Design review of a minibinder against a Spirochaetota transcriptional repressor

The target was a transcriptional repressor from Spirochaetota, possibly a single domain of it.

Target sequence: MTKARIAVLAAIDGAEEPLSASGVAARANCDCDQATVYRALHHLETAGFAESFVLNCSEHGTERYYVSAKGPHRHWFHCEGCHRFVDLGACRIGGLVADLESELGLRVTRHTMYLSGLCAECSARSAPRAGAH

Starting minibinder: QVYFFNENVIIEIDGKKVSALLEAFIDEEEGEEPYTELFVSPSVSLKEAAEIVKIFIEEYKQEENPSPKLLKLIEEFLKKLQ

All structures and binding effects described here were predicted by computer, and none was measured.

The first candidate made the replacement Pro68→Glu in the starting design, which served as the baseline. Pro68, in the binder's second helix, had no steady contact with the target. The mutation was predicted to spare affinity, and the baseline stayed. The glutamate made no lasting contact either, and a hydrogen bond from binder Tyr35 to target Tyr38 disappeared at no evident cost.

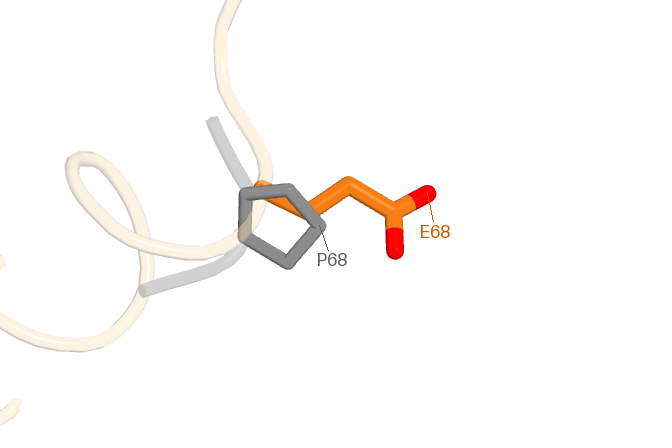
Pro68→Glu, with the old side chain gray and the new one orange; target residues, blue in the close-ups, are too distant to appear here. Each close-up shows one of several predicted models, with close polar atoms joined by dashes; the discussion ignores those that don't recur across predictions.

The second candidate combined Lys17→His, Leu21→Ala and Glu29→Ser. On the binder's second strand, Lys17 had hydrogen-bonded to the backbone of target Ser58 and Leu21 had rested against target Thr62 and Glu63, while Glu29, in a loop, had formed a salt bridge with target Arg39. Predicted binding got worse, and the set was dropped. No reliable binding arrangement emerged. Losing the leucine's bulk or the glutamate's charge could have contributed, as could the histidine's shorter reach.

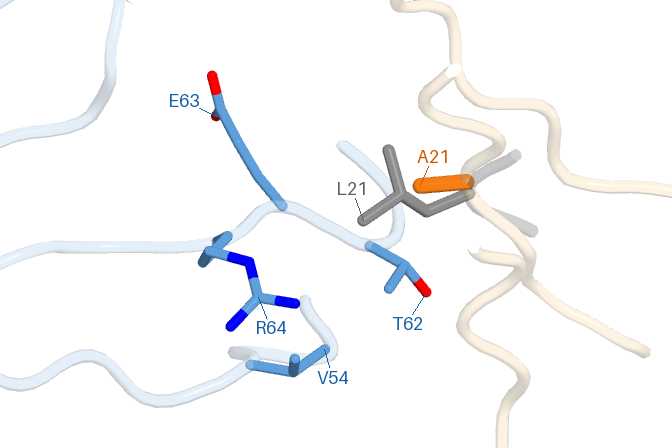
Leu21→Ala beside target Val54, Thr62, Glu63 and Arg64.

Next came Phe4→Leu, Glu23→Asp, Glu32→Arg and Glu37→Leu. Phe4, on the first strand, had leaned on target Tyr38, and loop residue Glu32 had hydrogen-bonded to target His42. Glu23 and Glu37, on the second and third strands, had both paired with target Arg64. The modelled interface was plausibly far less stable, and the baseline held. The binder could not be placed with confidence. Shortening one acidic partner of Arg64 while removing the other was a likely cause, though no replacement was isolated.

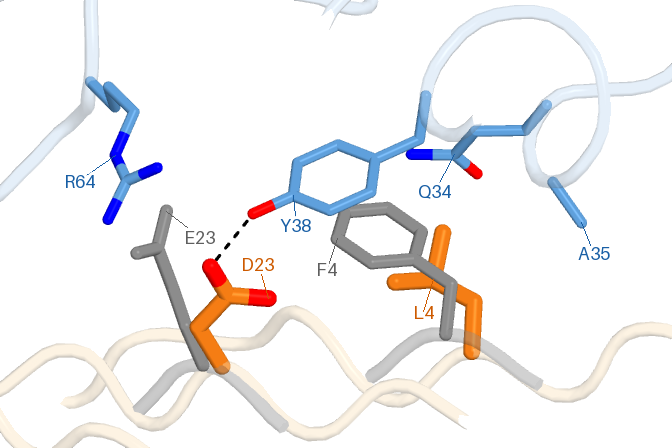
Phe4→Leu and Glu23→Asp with target Gln34, Ala35, Tyr38 and Arg64.

The fourth candidate carried Glu23→Lys, Asp27→Thr and Phe39→Ile. The two acids, both on the second strand, had formed salt bridges with target Arg64 and Arg39 respectively, and third-strand Phe39 had lain against target Val54. These mutations severely compromised predicted affinity and were discarded. The model gave no trustworthy placement, but a lysine facing Arg64 would exchange attraction for repulsion, and threonine could not supply the charge that Arg39 had paired with.

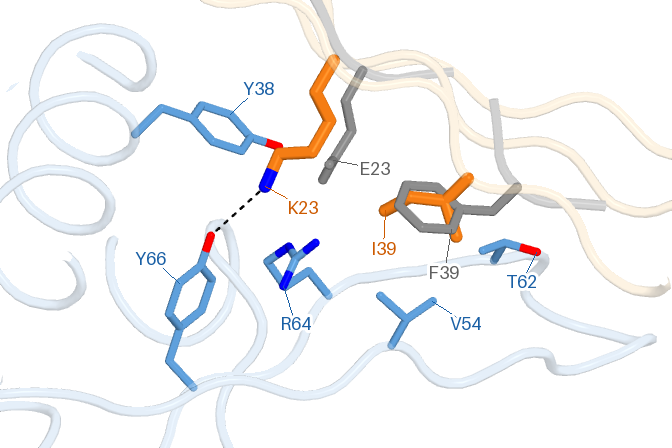
Glu23→Lys and Phe39→Ile among target Tyr38, Val54, Thr62, Arg64 and Tyr66.

Glu32→Asp, on its own, shortened the loop side chain that had hydrogen-bonded to target His42. When it came to predicted binding, things stayed about where they were, as did the baseline. The aspartate only grazed target His43, and binder Ser41 lost contact with target Asn56. The bond to His42 therefore seemed dispensable.

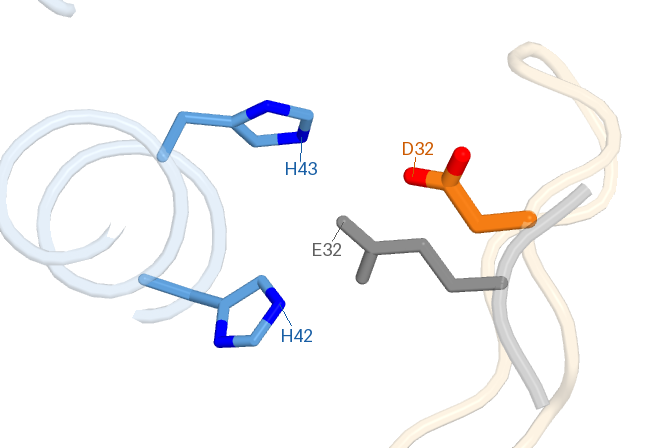
Glu32→Asp near target His42 and His43.

The sixth candidate joined Glu23→Tyr, Asp27→Thr and Tyr35→Arg. The original residues had engaged target Arg64, Arg39 and Tyr38 respectively, the acids through salt bridges and third-strand Tyr35 through a hydrogen bond. The resulting interface was plausibly much less stable in the prediction, so nothing was kept. No dependable complex was modelled. Removing acids and adding an arginine probably made the binder a poorer match for this positively charged surface.

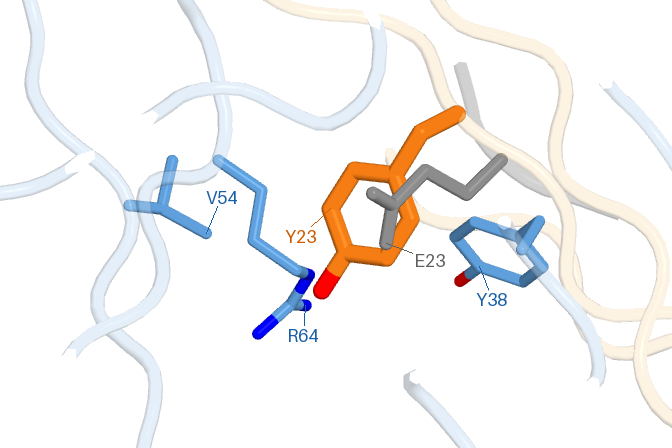
Glu23→Tyr, with the variant laid onto the earlier design's pose, beside target Tyr38, Val54 and Arg64.

Asn8→Gln, Phe25→Tyr, Glu29→Lys and Glu30→Gln followed. First-strand Asn8 had hydrogen-bonded to the backbone of target Thr62, and second-strand Phe25 had covered target Tyr38 and Arg39. Both loop glutamates had paired with Arg39, with Glu30 also touching target His43. The mutations were predicted to compromise affinity heavily and were set aside. The binder's position was left uncertain. Reversing one charge and neutralizing another around Arg39 looked more disruptive than the two conservative changes, although all shared one result.

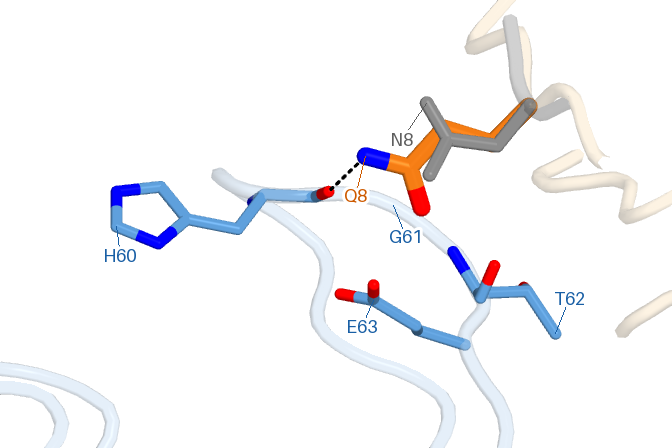
Asn8→Gln alongside target His60, Gly61, Thr62 and Glu63.

The eighth candidate brought together Asn6→Ile, Tyr35→Phe and Phe39→His. Asn6, on the first strand, had made no steady contact, Tyr35 had hydrogen-bonded to target Tyr38, and Phe39 had touched target Val54. Computed binding got better, and this became the baseline. Ile6 now packed against Tyr38, while His39 kept the Val54 contact and added a hydrogen bond to target Arg64. Phe35 had no steady partner in this model. Binder Ser19 traded its bond to the backbone of target Thr62 for contact with Gly61, and binder Ser41 left target Asn56. Nonpolar cover for the tyrosine and a polar ring beside the arginine were both reasonable explanations, and could not be separated.

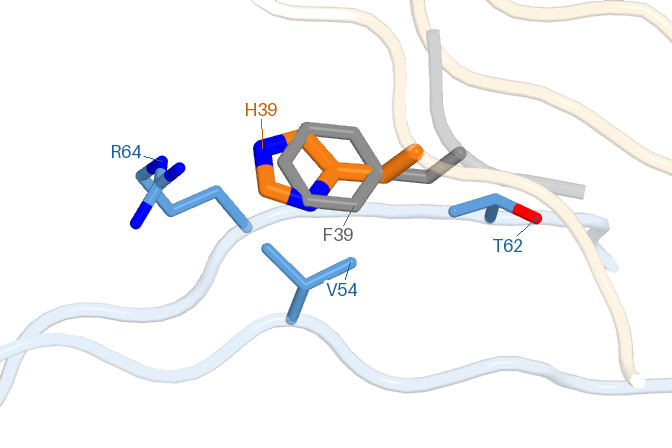
Phe39→His with target Val54, Thr62 and Arg64.

Val9→Lys then altered a first-strand position that had no regular contact with the target. The predicted interface was plausibly less stable, and the valine stayed. Lys9 found no partner, and binder Lys17 lost its hydrogen bond to the backbone of target Ser58. The effect may have been indirect, since valine favors strand structure more than lysine does.

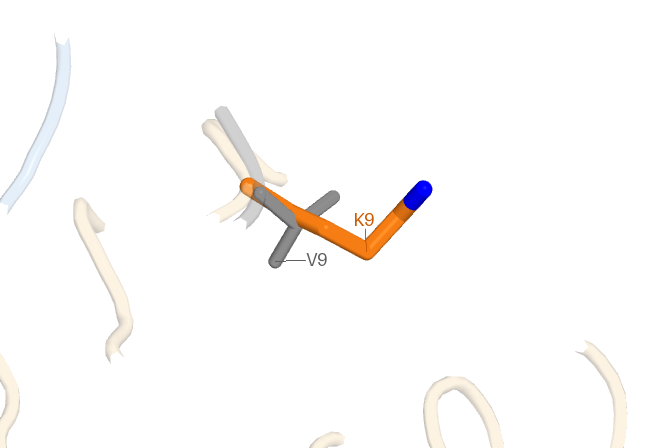
Val9→Lys, with no target residue close enough to be drawn.

The tenth candidate combined Phe25→Met, Glu32→Asp, Thr36→Val and Ile74→Met. In the baseline model, Phe25 had rested on target Arg39 and Glu32 had hydrogen-bonded to target His43. Thr36 on the third strand and Ile74 in the second helix had no steady target contacts. Together the mutations boosted predicted affinity, and all were carried forward. Met25 settled against target Tyr38, Asp32 kept the His43 bond, and the other two still lacked partners. Flexible methionine may have fitted the target helix better than a rigid ring, or valine may have steadied its strand, but neither was tested alone.

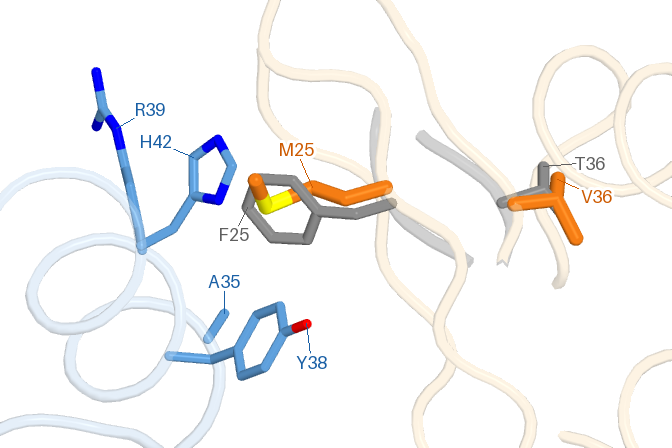
Phe25→Met and Thr36→Val with target Ala35, Tyr38, Arg39 and His42.

Ile6→Leu, Asp27→Phe and Glu30→Asp came next. Ile6 had packed against target Tyr38, Asp27 had paired with target Arg39, and Glu30 had bridged target Arg5 and Arg39 while touching His43. Binding was predicted to get much worse, and the baseline was retained. Leu6 still met Tyr38, but Phe27 lay against target His42 with no charge to offer Arg39, and the shorter Asp30 held only Arg39. Contacts along the target's His60 to Glu63 stretch also shifted, with several lost. The thinner network of salt bridges was the likeliest reason.

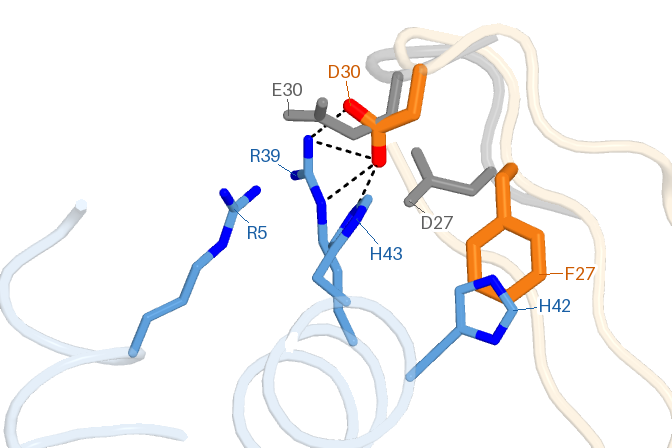
Glu30→Asp and Asp27→Phe facing target Arg5, Arg39, His42 and His43.

The twelfth candidate changed only Phe4→Val, where the ring had been lying against target Gln34 and Ala35. The modelled interface was plausibly more stable, and the candidate became the baseline. Val4 touched just Ala35, while binder Glu23 gained contact with target Tyr38. A compact, strand-favoring side chain may have let the binder's sheet sit more comfortably against the target helix.

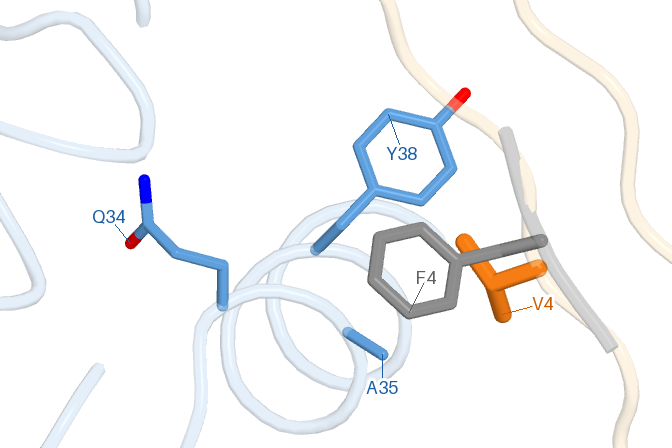
Phe4→Val next to target Gln34, Ala35 and Tyr38.

Ala20→Asn enlarged a second-strand residue that had only brushed target Thr62. The mutation compromised predicted affinity and was not kept. Asn20 came no closer to a firm contact. Binder Ser19 gained a backbone hydrogen bond to Thr62, but binder Asn8 lost its bond to target Glu63. Asparagine, which is poorly suited to strands, may have disturbed the local geometry.

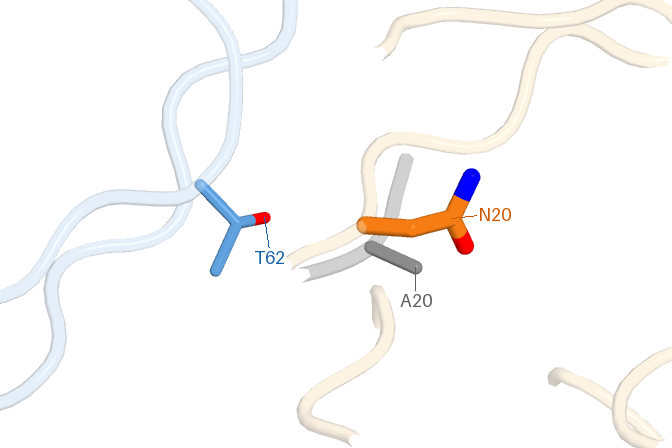
Ala20→Asn near target Thr62.

The fourteenth candidate carried Asn8→Lys, Leu21→Arg, Glu29→Ile and Asp32→Leu. Asn8 had hydrogen-bonded to target Thr62 and Glu63, and Leu21 had packed against the same pair. Glu29 had paired with target Arg39, and Asp32 had bonded to target His43. For this set, computed binding got far worse, leaving the baseline in place. No convincing arrangement was found. The loop had lost acids facing the target helix while the strands gained long, basic side chains, and either could have been responsible.

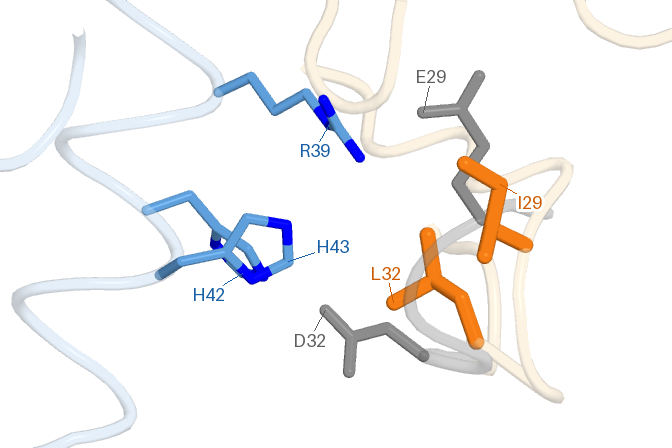
Asp32→Leu and Glu29→Ile, with the variant laid onto the earlier design's pose, near target Arg39, His42 and His43.

Ile6→Val, Glu23→Arg, Glu30→Thr and Asp32→Asn were then made together. Ile6 and Glu23 had both touched target Tyr38, and Glu23 had also paired with target Arg64. Glu30 had bridged target Arg5 and Arg39, and Asp32 had bonded to target His43. The predicted interface was plausibly far less stable, and the set was rejected. Val6 retained Tyr38. Arg23 hydrogen-bonded to target Tyr66 but put its positive charge close to Arg64. Thr30 touched His43 without any salt bridge, Asn32 merely skimmed target His42 and His43, and binder Phe35 lost the contact it had by then made with Tyr38. Repulsion and lost charge pairing probably outweighed the new bond.

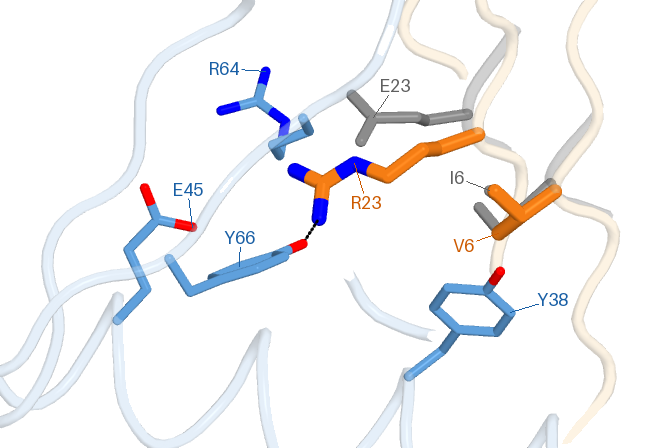
Glu23→Arg and Ile6→Val with target Tyr38, Glu45, Arg64 and Tyr66.

The sixteenth candidate comprised Val4→Thr, Ala20→Ile, Phe35→Glu and His39→Tyr. Val4 had touched target Ala35, Ala20 had grazed target Thr62, and Phe35 had rested on target Tyr38 and His42. His39 had contacted target Val54 and bonded to Arg64. The mutations sharply compromised predicted affinity and were dropped. With no credible placement the cause stayed open, but glutamate would have removed aromatic packing, and tyrosine may have been too large for the histidine's site.

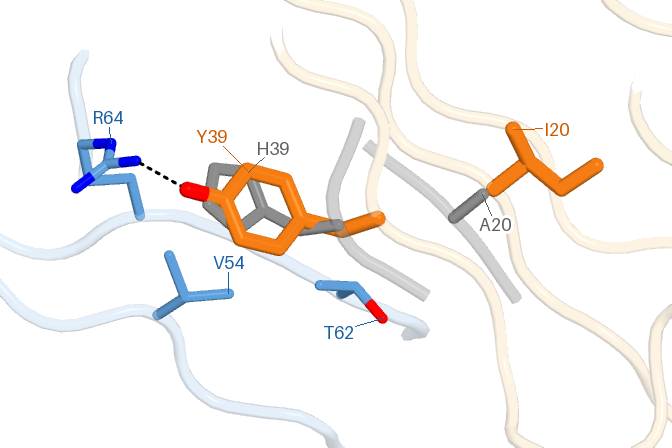
His39→Tyr and Ala20→Ile with target Val54, Thr62 and Arg64.

Ile6→Val was also tried alone, trimming the side chain that lay against target Tyr38. Predicted binding stayed about where it was, and the baseline kept its isoleucine. Val6 preserved the contact, although binder Asp32 lost its bond to target His43. This suggested that the fifteenth candidate's decline came from its replacements of acidic residues.

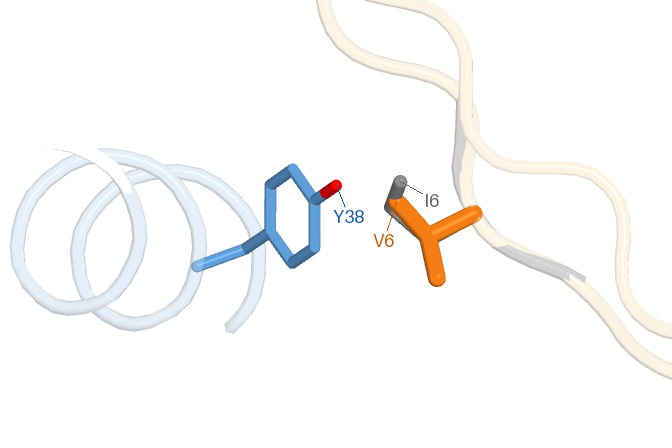
Ile6→Val against target Tyr38.

The best design overall was the twelfth candidate, carrying Phe4→Val, Asn6→Ile, Phe25→Met, Glu32→Asp, Tyr35→Phe, Thr36→Val, Phe39→His and Ile74→Met. It was predicted to bind far better than the start, with a confidently modelled interface.

Final sequence: QVYVFIENVIIEIDGKKVSALLEAMIDEEEGDEPFVELHVSPSVSLKEAAEIVKIFIEEYKQEENPSPKLLKLMEEFLKKLQ

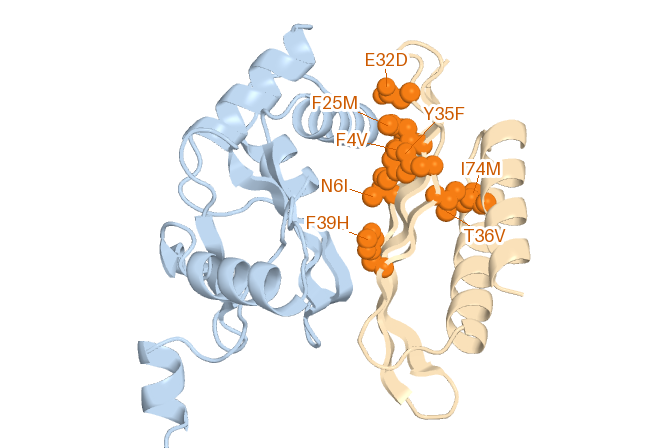
The whole final complex, with the target pale blue, the binder pale orange and the side chains that differ from the start as orange spheres.

The predictions favored a binder sheet and loop that met the target's arginines with acids. Binder Glu23 and Glu37 paired with target Arg64, and Asp27, Glu29 and Glu30 with target Arg39, with Glu30 also reaching Arg5. Every candidate that altered these acids fared worse, though always alongside other replacements. Position 32, near target His43, accepted either glutamate or aspartate.

Around target Tyr38, the models favored nonpolar side chains: isoleucine or valine at binder position 6, methionine at 25 and phenylalanine at 35. Valine in place of phenylalanine at 4, facing target Ala35, was the one improvement traceable to a single replacement. Along the target's strands, the best design used His39 against Val54 and Arg64, with Asn8, Ile10, Ser19 and Leu21 covering the stretch from His60 to Glu63. The predictions argued against removing or shortening the arginines' acidic partners, putting positive charge in their place, or introducing lysine at 9 or asparagine at 20, positions that mattered despite having little or no contact with the target.